# Minibinder variants against a Terrimonas ferruginea DUF4878 protein

The starting design is a 91-residue helical minibinder that lays its second helix against the DUF4878 domain-containing protein of Terrimonas ferruginea. Every structure and effect described here is computed and carries no experimental confirmation.

Target: MKRKFISFLSLLLFCAACNESKKQEPGSMDNDVVSATSFIRAALKGNFDLARTYMLEDSVNNDYMDVAARSQRSADDRQGLFDASIIIHKRAEANDSTTVIVYSNSYLKQRDTLKMVKKGDKWLVDLKFLFDHDSDTSLNKFLAAIPDKD

Starting design: DPEVQRMLEDAGFTKKETIKNMAFIARLKRLIEENGKTLSPELYLEIVRALIRWFKEKKAKGENVPVNPASLRAGADYLIEQGLLEEGDVN

Structure prediction before any mutation:
């Protein structure tokens, strides 16, 4: 009987350790901007396992993520990207299940466009547009038609 | 693959173009291997060099090379023309 009580106390210690875990869990994905910034932040910090949790799962996106995760970076680039701020320049709804987020980071200062897609109740990143801008003529046509305001 | 990344960057591709082209190369390599061909490291690098020339030719003409089945077929056909693959190496 006394060994059973000691085992129960060990379970309580596991719960306390879980509260101090350094593992990064995915945040909420029910908001397109939050999902986009969570993806961008995870990628800037080099946490590509976490970044993948915000990604639309398909074979081409997996290949893009695998290549991006293994890309070589200088130590200065890794630190600069790690410390960078994210700037959201524009959010535009293409339809009920697709939004675009124009963003930059303070290290590279280059604007990029991130395609967000809704799957079920989750907003996810579709990397195909980021790496192949010409692959989505409908989205390009939409972007050309909206005002280019800050 | 750091060597392939350096080869693409040396050829003048942007970071995003490099990631796209590396994904293309990885998918084509997988297709060749799934058809039963083992690529020696030496043959693989020759294939990579040829594909980089092909990507440069397409870019010079303003043509896109998306990561899709039709473009992968076209890349395989180019490699056959270069004598690096045989028709039985890809379906």

In the middle of helix 2, binder I19, K20, M22 and A23 cover a hydrophobic patch formed by target Y64, V67 and F131. Salt bridges flank it: binder K16 pairs with target D112, and binder R27 and R30 with target D63. On helix 1, binder P2 and Q5 meet target Q72. Each variant is made from and compared with the reference, the best design so far. All replacements are in the binder, and target residues are labelled as such.

Variant 1. For predicted binding, R27→V with R30→Y is very harmful. Both arginines pair with target D63, and R27 also hydrogen-bonds to target S59. The variant cannot be placed reliably, plausibly because neither new side chain complements the acid's charge.

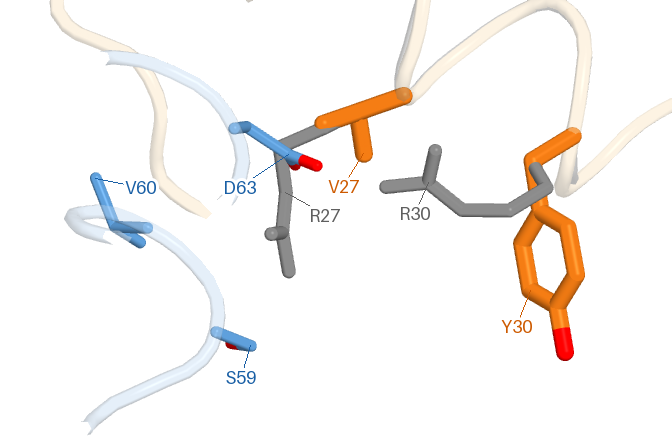
R27→V and R30→Y laid onto the earlier pose by target S59, V60 and D63, with old side chains gray, new ones orange and target residues blue. Only one of the repeated predictions is pictured each time, with dashes for its possible hydrogen bonds; some don't hold up in repeat predictions, and the text doesn't count them.

Variant 2. Applied to the reference, Q5→S with K16→F strongly disfavors modelled binding. The short serine loses glutamine's hydrogen bond to the backbone of target Q72. Phenylalanine still lies against target L130 and F131 but cannot form lysine's salt bridge with target D112. Either loss could be responsible.

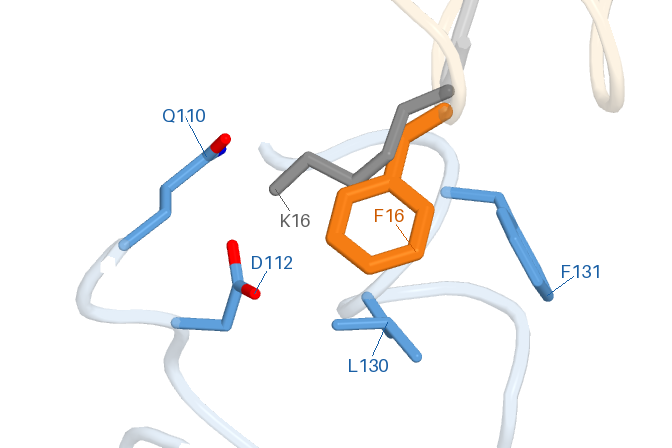
K16→F beside target Q110, D112, L130 and F131.

Variant 3. The predicted outcome for I52→V with R73→K is a gain, and this becomes the reference. These positions, on helices 3 and 4, make no lasting target contact before or after. Binder K15 no longer sits near the like-charged target R73, which may ease repulsion, but how either replacement would cause that is unclear.

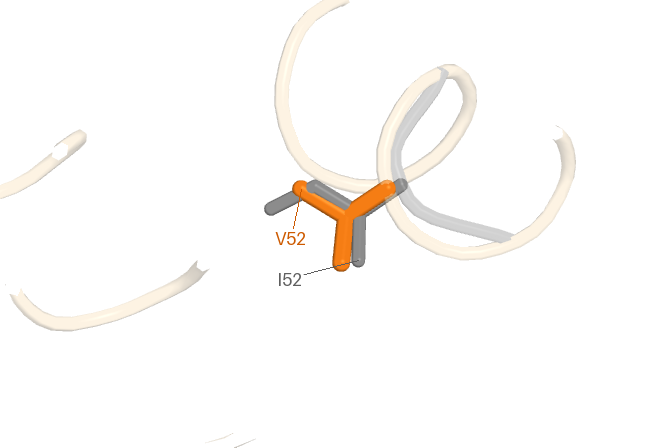
I52→V, with no target residue close enough to draw.

Variant 4. P2→Q has essentially no effect on computed binding. Glutamine rests against target Q72 as proline does, so this helix 1 contact does not seem to need the ring. An added contact between binder R27 and target V60 brings no evident benefit, and P2 stays.

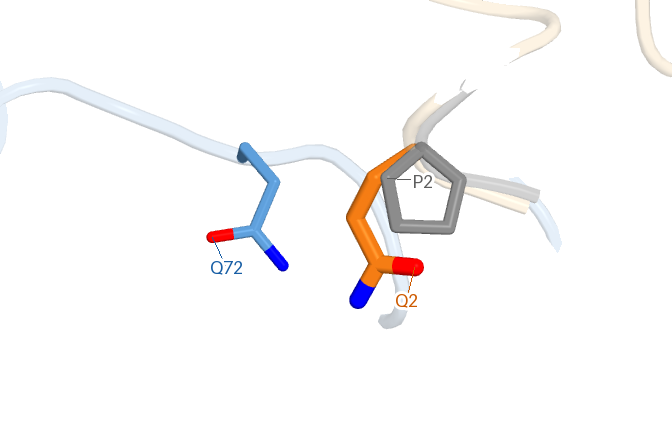
P2→Q beside target Q72.

Variant 5. For predicted binding, M22→I is inconsequential. Both hydrophobic side chains cover target V67, apparently about equally well. Binder K15 picks up a hydrogen bond to the backbone of target Q72, but the reference stands.

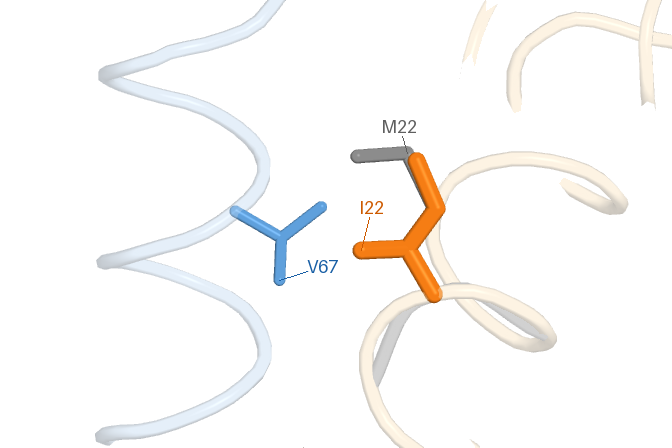
M22→I beside target V67.

Variant 6. Applying Q5→M and M22→D disfavors binding in the model. M5 touches target V67 and S71 but gives up the hydrogen bond to target Q72, and binder P2 loses that neighbor too. D22 gains a salt bridge with target R70 while placing a charge against the nonpolar target V67. The new bridge seemingly does not offset these changes.

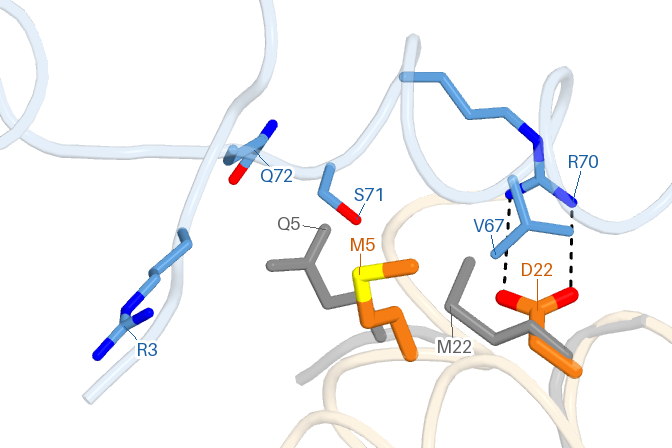
Q5→M and M22→D near target V67, R70, S71 and Q72.

Variant 7. Against the reference, P2→T with K20→W is a large predicted loss. In the reference, P2 touches target Q72 and K20 lies along target Y64, F131 and D132. The variant has no trustworthy bound arrangement, so its contacts are unknown. A bulky indole may fit poorly where flexible lysine lies, though threonine could contribute.

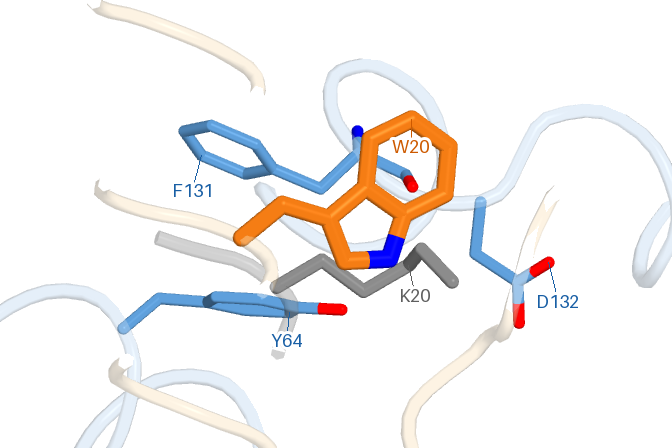
K20→W with target Y64, F131 and D132.

Variant 8. K15→F with G75→M is computed to be favorable, and both are carried forward. K15 only grazes target Q72, whereas F15 settles against target S71 and R73. An uncharged ring is probably a better neighbor for arginine than another positive charge. Binder K20 also gains a salt bridge with target D132. M75, on helix 4, has no regular target partner, but its share of the gain cannot be separated out.

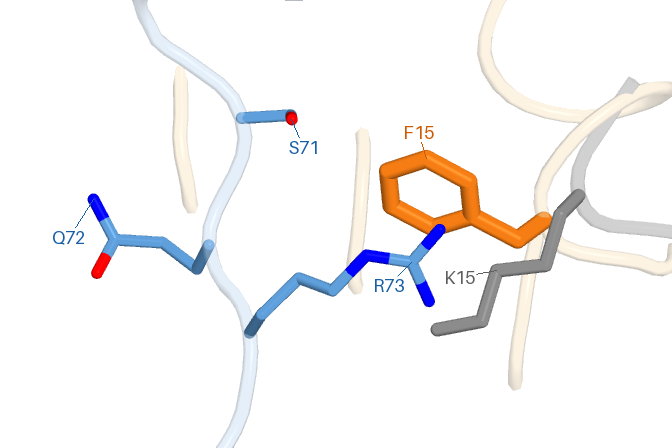
K15→F beside target S71, Q72 and R73.

Variant 9. For modelled binding, D10→E makes little difference and is not kept. It lengthens a helix 1 side chain while preserving the charge, and neither acid holds a contact with the target.

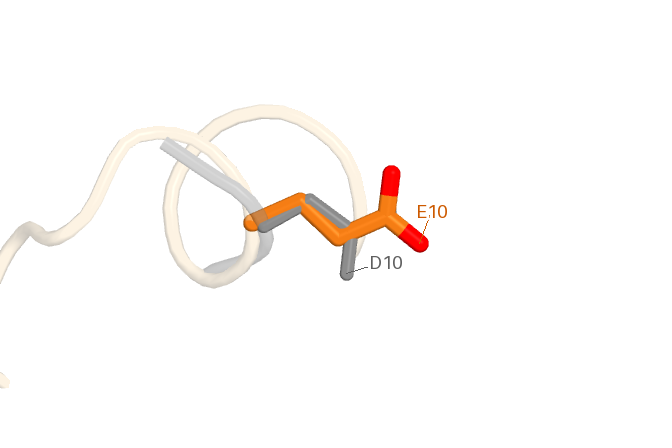
D10→E, with no target residue near enough to show.

Variant 10. Introduced together, K20→Y and M22→Y disfavor predicted binding. Y20 keeps lysine's contacts with target Y64, F131 and D132, Y22 still covers target V67, and binder I19 now reaches target A68. The salt bridge to target D132 is gone, a likely cost, although the two tyrosines are not tested separately.

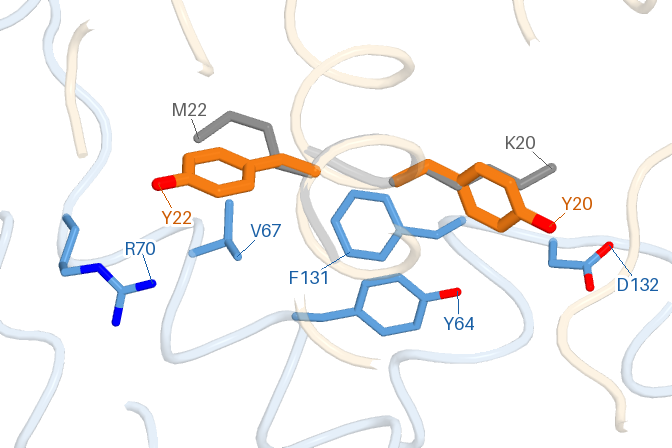
K20→Y and M22→Y with target Y64, V67, R70, F131 and D132.

Variant 11. The computed outcome for I19→Y is a large loss. Tyrosine retains target V67 and F131, adds target A68 and hydrogen-bonds to target S71. Its neighbors suffer, however: Q5 loses packing against target Q72, F15 against target S71, and K20 against target Y64. The large ring appears to disturb the surrounding fit.

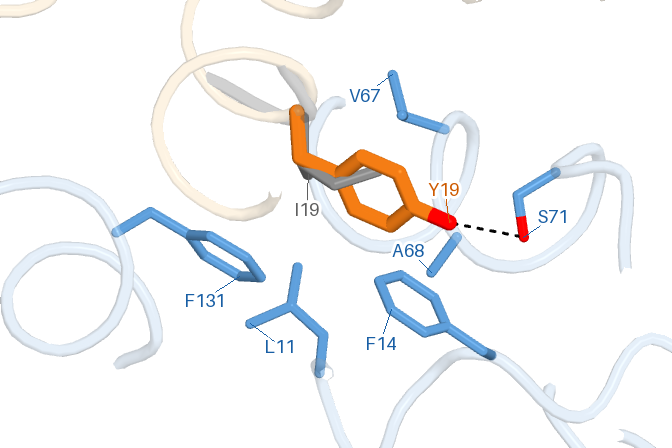
I19→Y, with the old binder laid onto the new pose, near target V67, A68, S71 and F131.

Variant 12. I19→L has no appreciable predicted effect, so I19 stays. Leucine keeps target V67 and F131 and adds target A68, while binder A23 gains target V67. Unlike tyrosine, it costs its neighbors nothing, suggesting that this site suits a medium-sized aliphatic side chain.

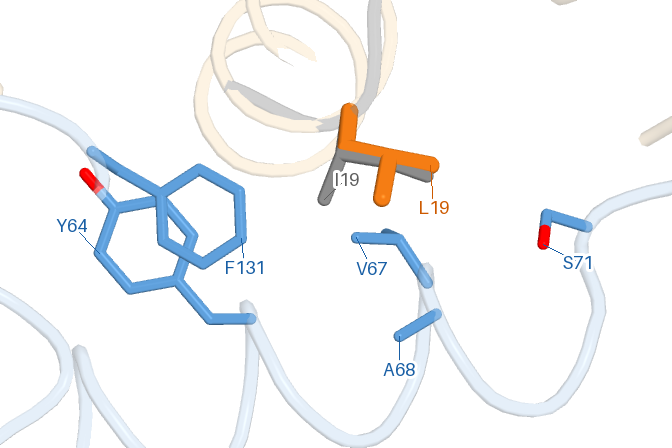
I19→L among target Y64, V67, A68, S71 and F131.

Variant 13. For expected binding, F15→I with A23→W is very harmful. Position 15 leaves target S71 and R73 for target L108. W23 keeps alanine's partners, target D63 and Y64, and hydrogen-bonds to the backbone of target V60, but binder K20 parts from target Y64. Crowding at position 23, removal of the ring at 15, or both may be to blame.

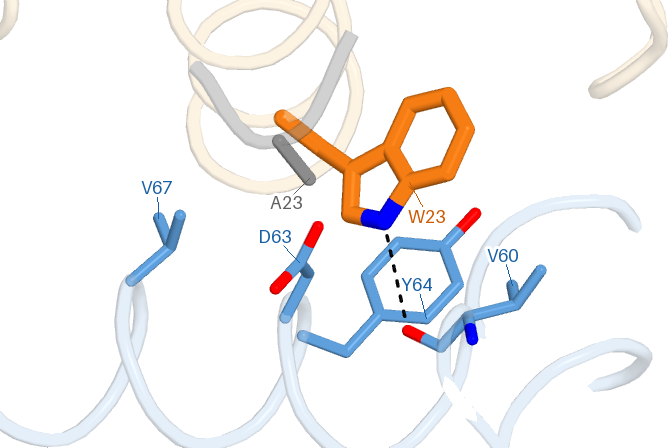
A23→W beside target V60, D63, Y64 and V67.

Variant 14. Applied to the reference, Q5→Y with M22→W is neutral for predicted binding and is not kept. Y5 loses the backbone hydrogen bond but still lies against target S71 and Q72. W22 extends from target V67 to target R70 and S71. Binder I19 gains target Y64 and A68 as K20 loses the former. The added packing may balance the losses.

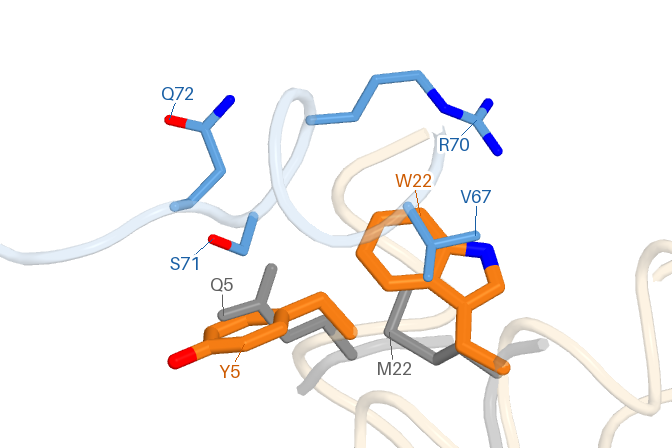
Q5→Y and M22→W with target V67, R70, S71 and Q72.

Variant 15. The modelled result for Q5→V is a loss. Glutamine touches target S71 and Q72 and hydrogen-bonds to the latter's backbone, while valine makes no persistent contact. Given that tyrosine is tolerated alongside W22, reaching this target loop may matter more than the hydrogen bond itself.

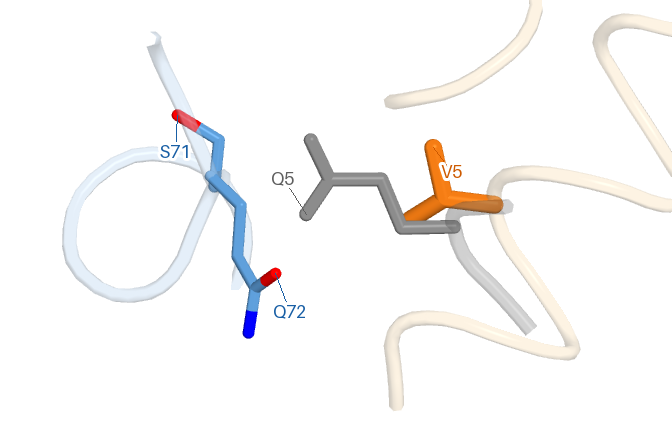
Q5→V near target S71 and Q72.

Variant 16. K16→W with N64→Y is predicted to be unfavorable. W16 gives up the salt bridge to target D112 and meets new partners, including target F39, M65 and Y103. In a binder loop, Y64 trades asparagine's hydrogen bonds to target D132 and D134 for contacts with target K128 and F129. The binder shifts, taking F15 off target S71 and R73 and I19 off target F131. The original polar pairs probably help hold it in register.

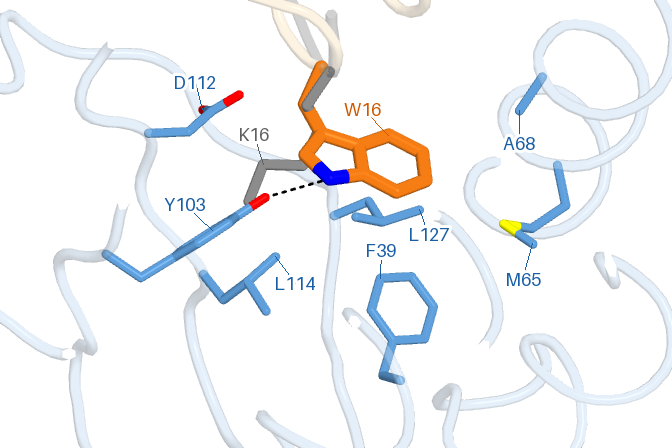
K16→W, with the old binder laid onto the new pose, among target F39, M65, A68, Y103, D112 and L127.

Variant 17. For predicted binding, F24→N is beneficial, and it is carried forward. Neither side chain at this helix 2 position engages the target consistently. Binder I19 and binder V67 both gain contact with target Y64, while A23 leaves target D63 and R27 loses its hydrogen bond to the backbone of target S59. The helix may settle differently, but no direct contact explains the gain.

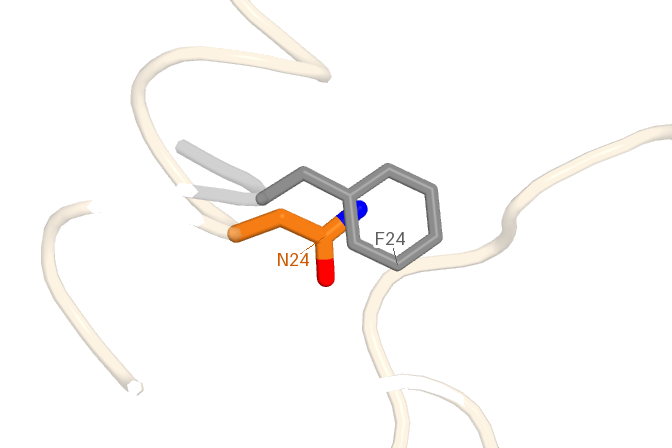
F24→N, with no target residue close enough to draw.

The best design is variant 17, which carries K15→F, F24→N, I52→V, R73→K and G75→M. Its predicted binding is far better than the start's, and its interface is modelled with confidence.

Final design: DPEVQRMLEDAGFTFKETIKNMANIARLKRLIEENGKTLSPELYLEIVRALVRWFKEKKAKGENVPVNPASLKAMADYLIEQGLLEEGDVN

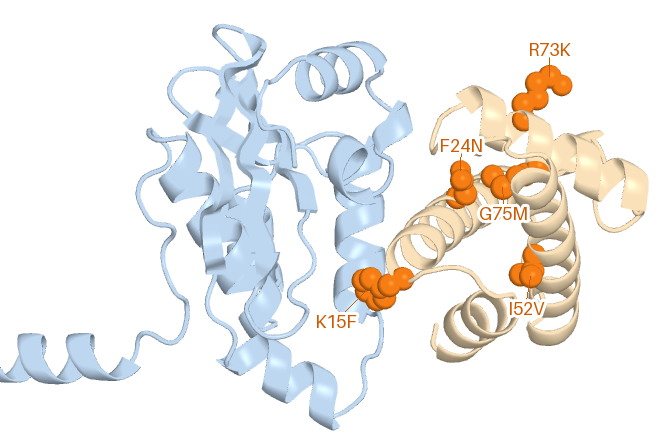
The whole final complex, with the target pale blue, the binder pale orange and side chains that differ from the start as orange spheres.

Against this target, the predictions favor a helix with a compact hydrophobic center and positive charges on either side. The patch of target Y64, V67 and F131 suits isoleucine or leucine at binder position 19 and probably a small residue at 23, while position 22 accepts methionine, isoleucine or, alongside Y5, tryptophan. The favored designs keep K16 for target D112, K20 and N64 for target D132, and R27 and R30 for target D63, although the evidence for these comes from paired replacements. The target loop from S71 to R73 appears to prefer a long side chain such as glutamine at position 5 and phenylalanine at 15. Away from direct contact, asparagine is favored over phenylalanine at 24.

The predictions argue against shortening position 5, putting large rings at 19 or 23, and trading the salt-bridging residues for aromatics, even where the new side chain makes more contacts of its own.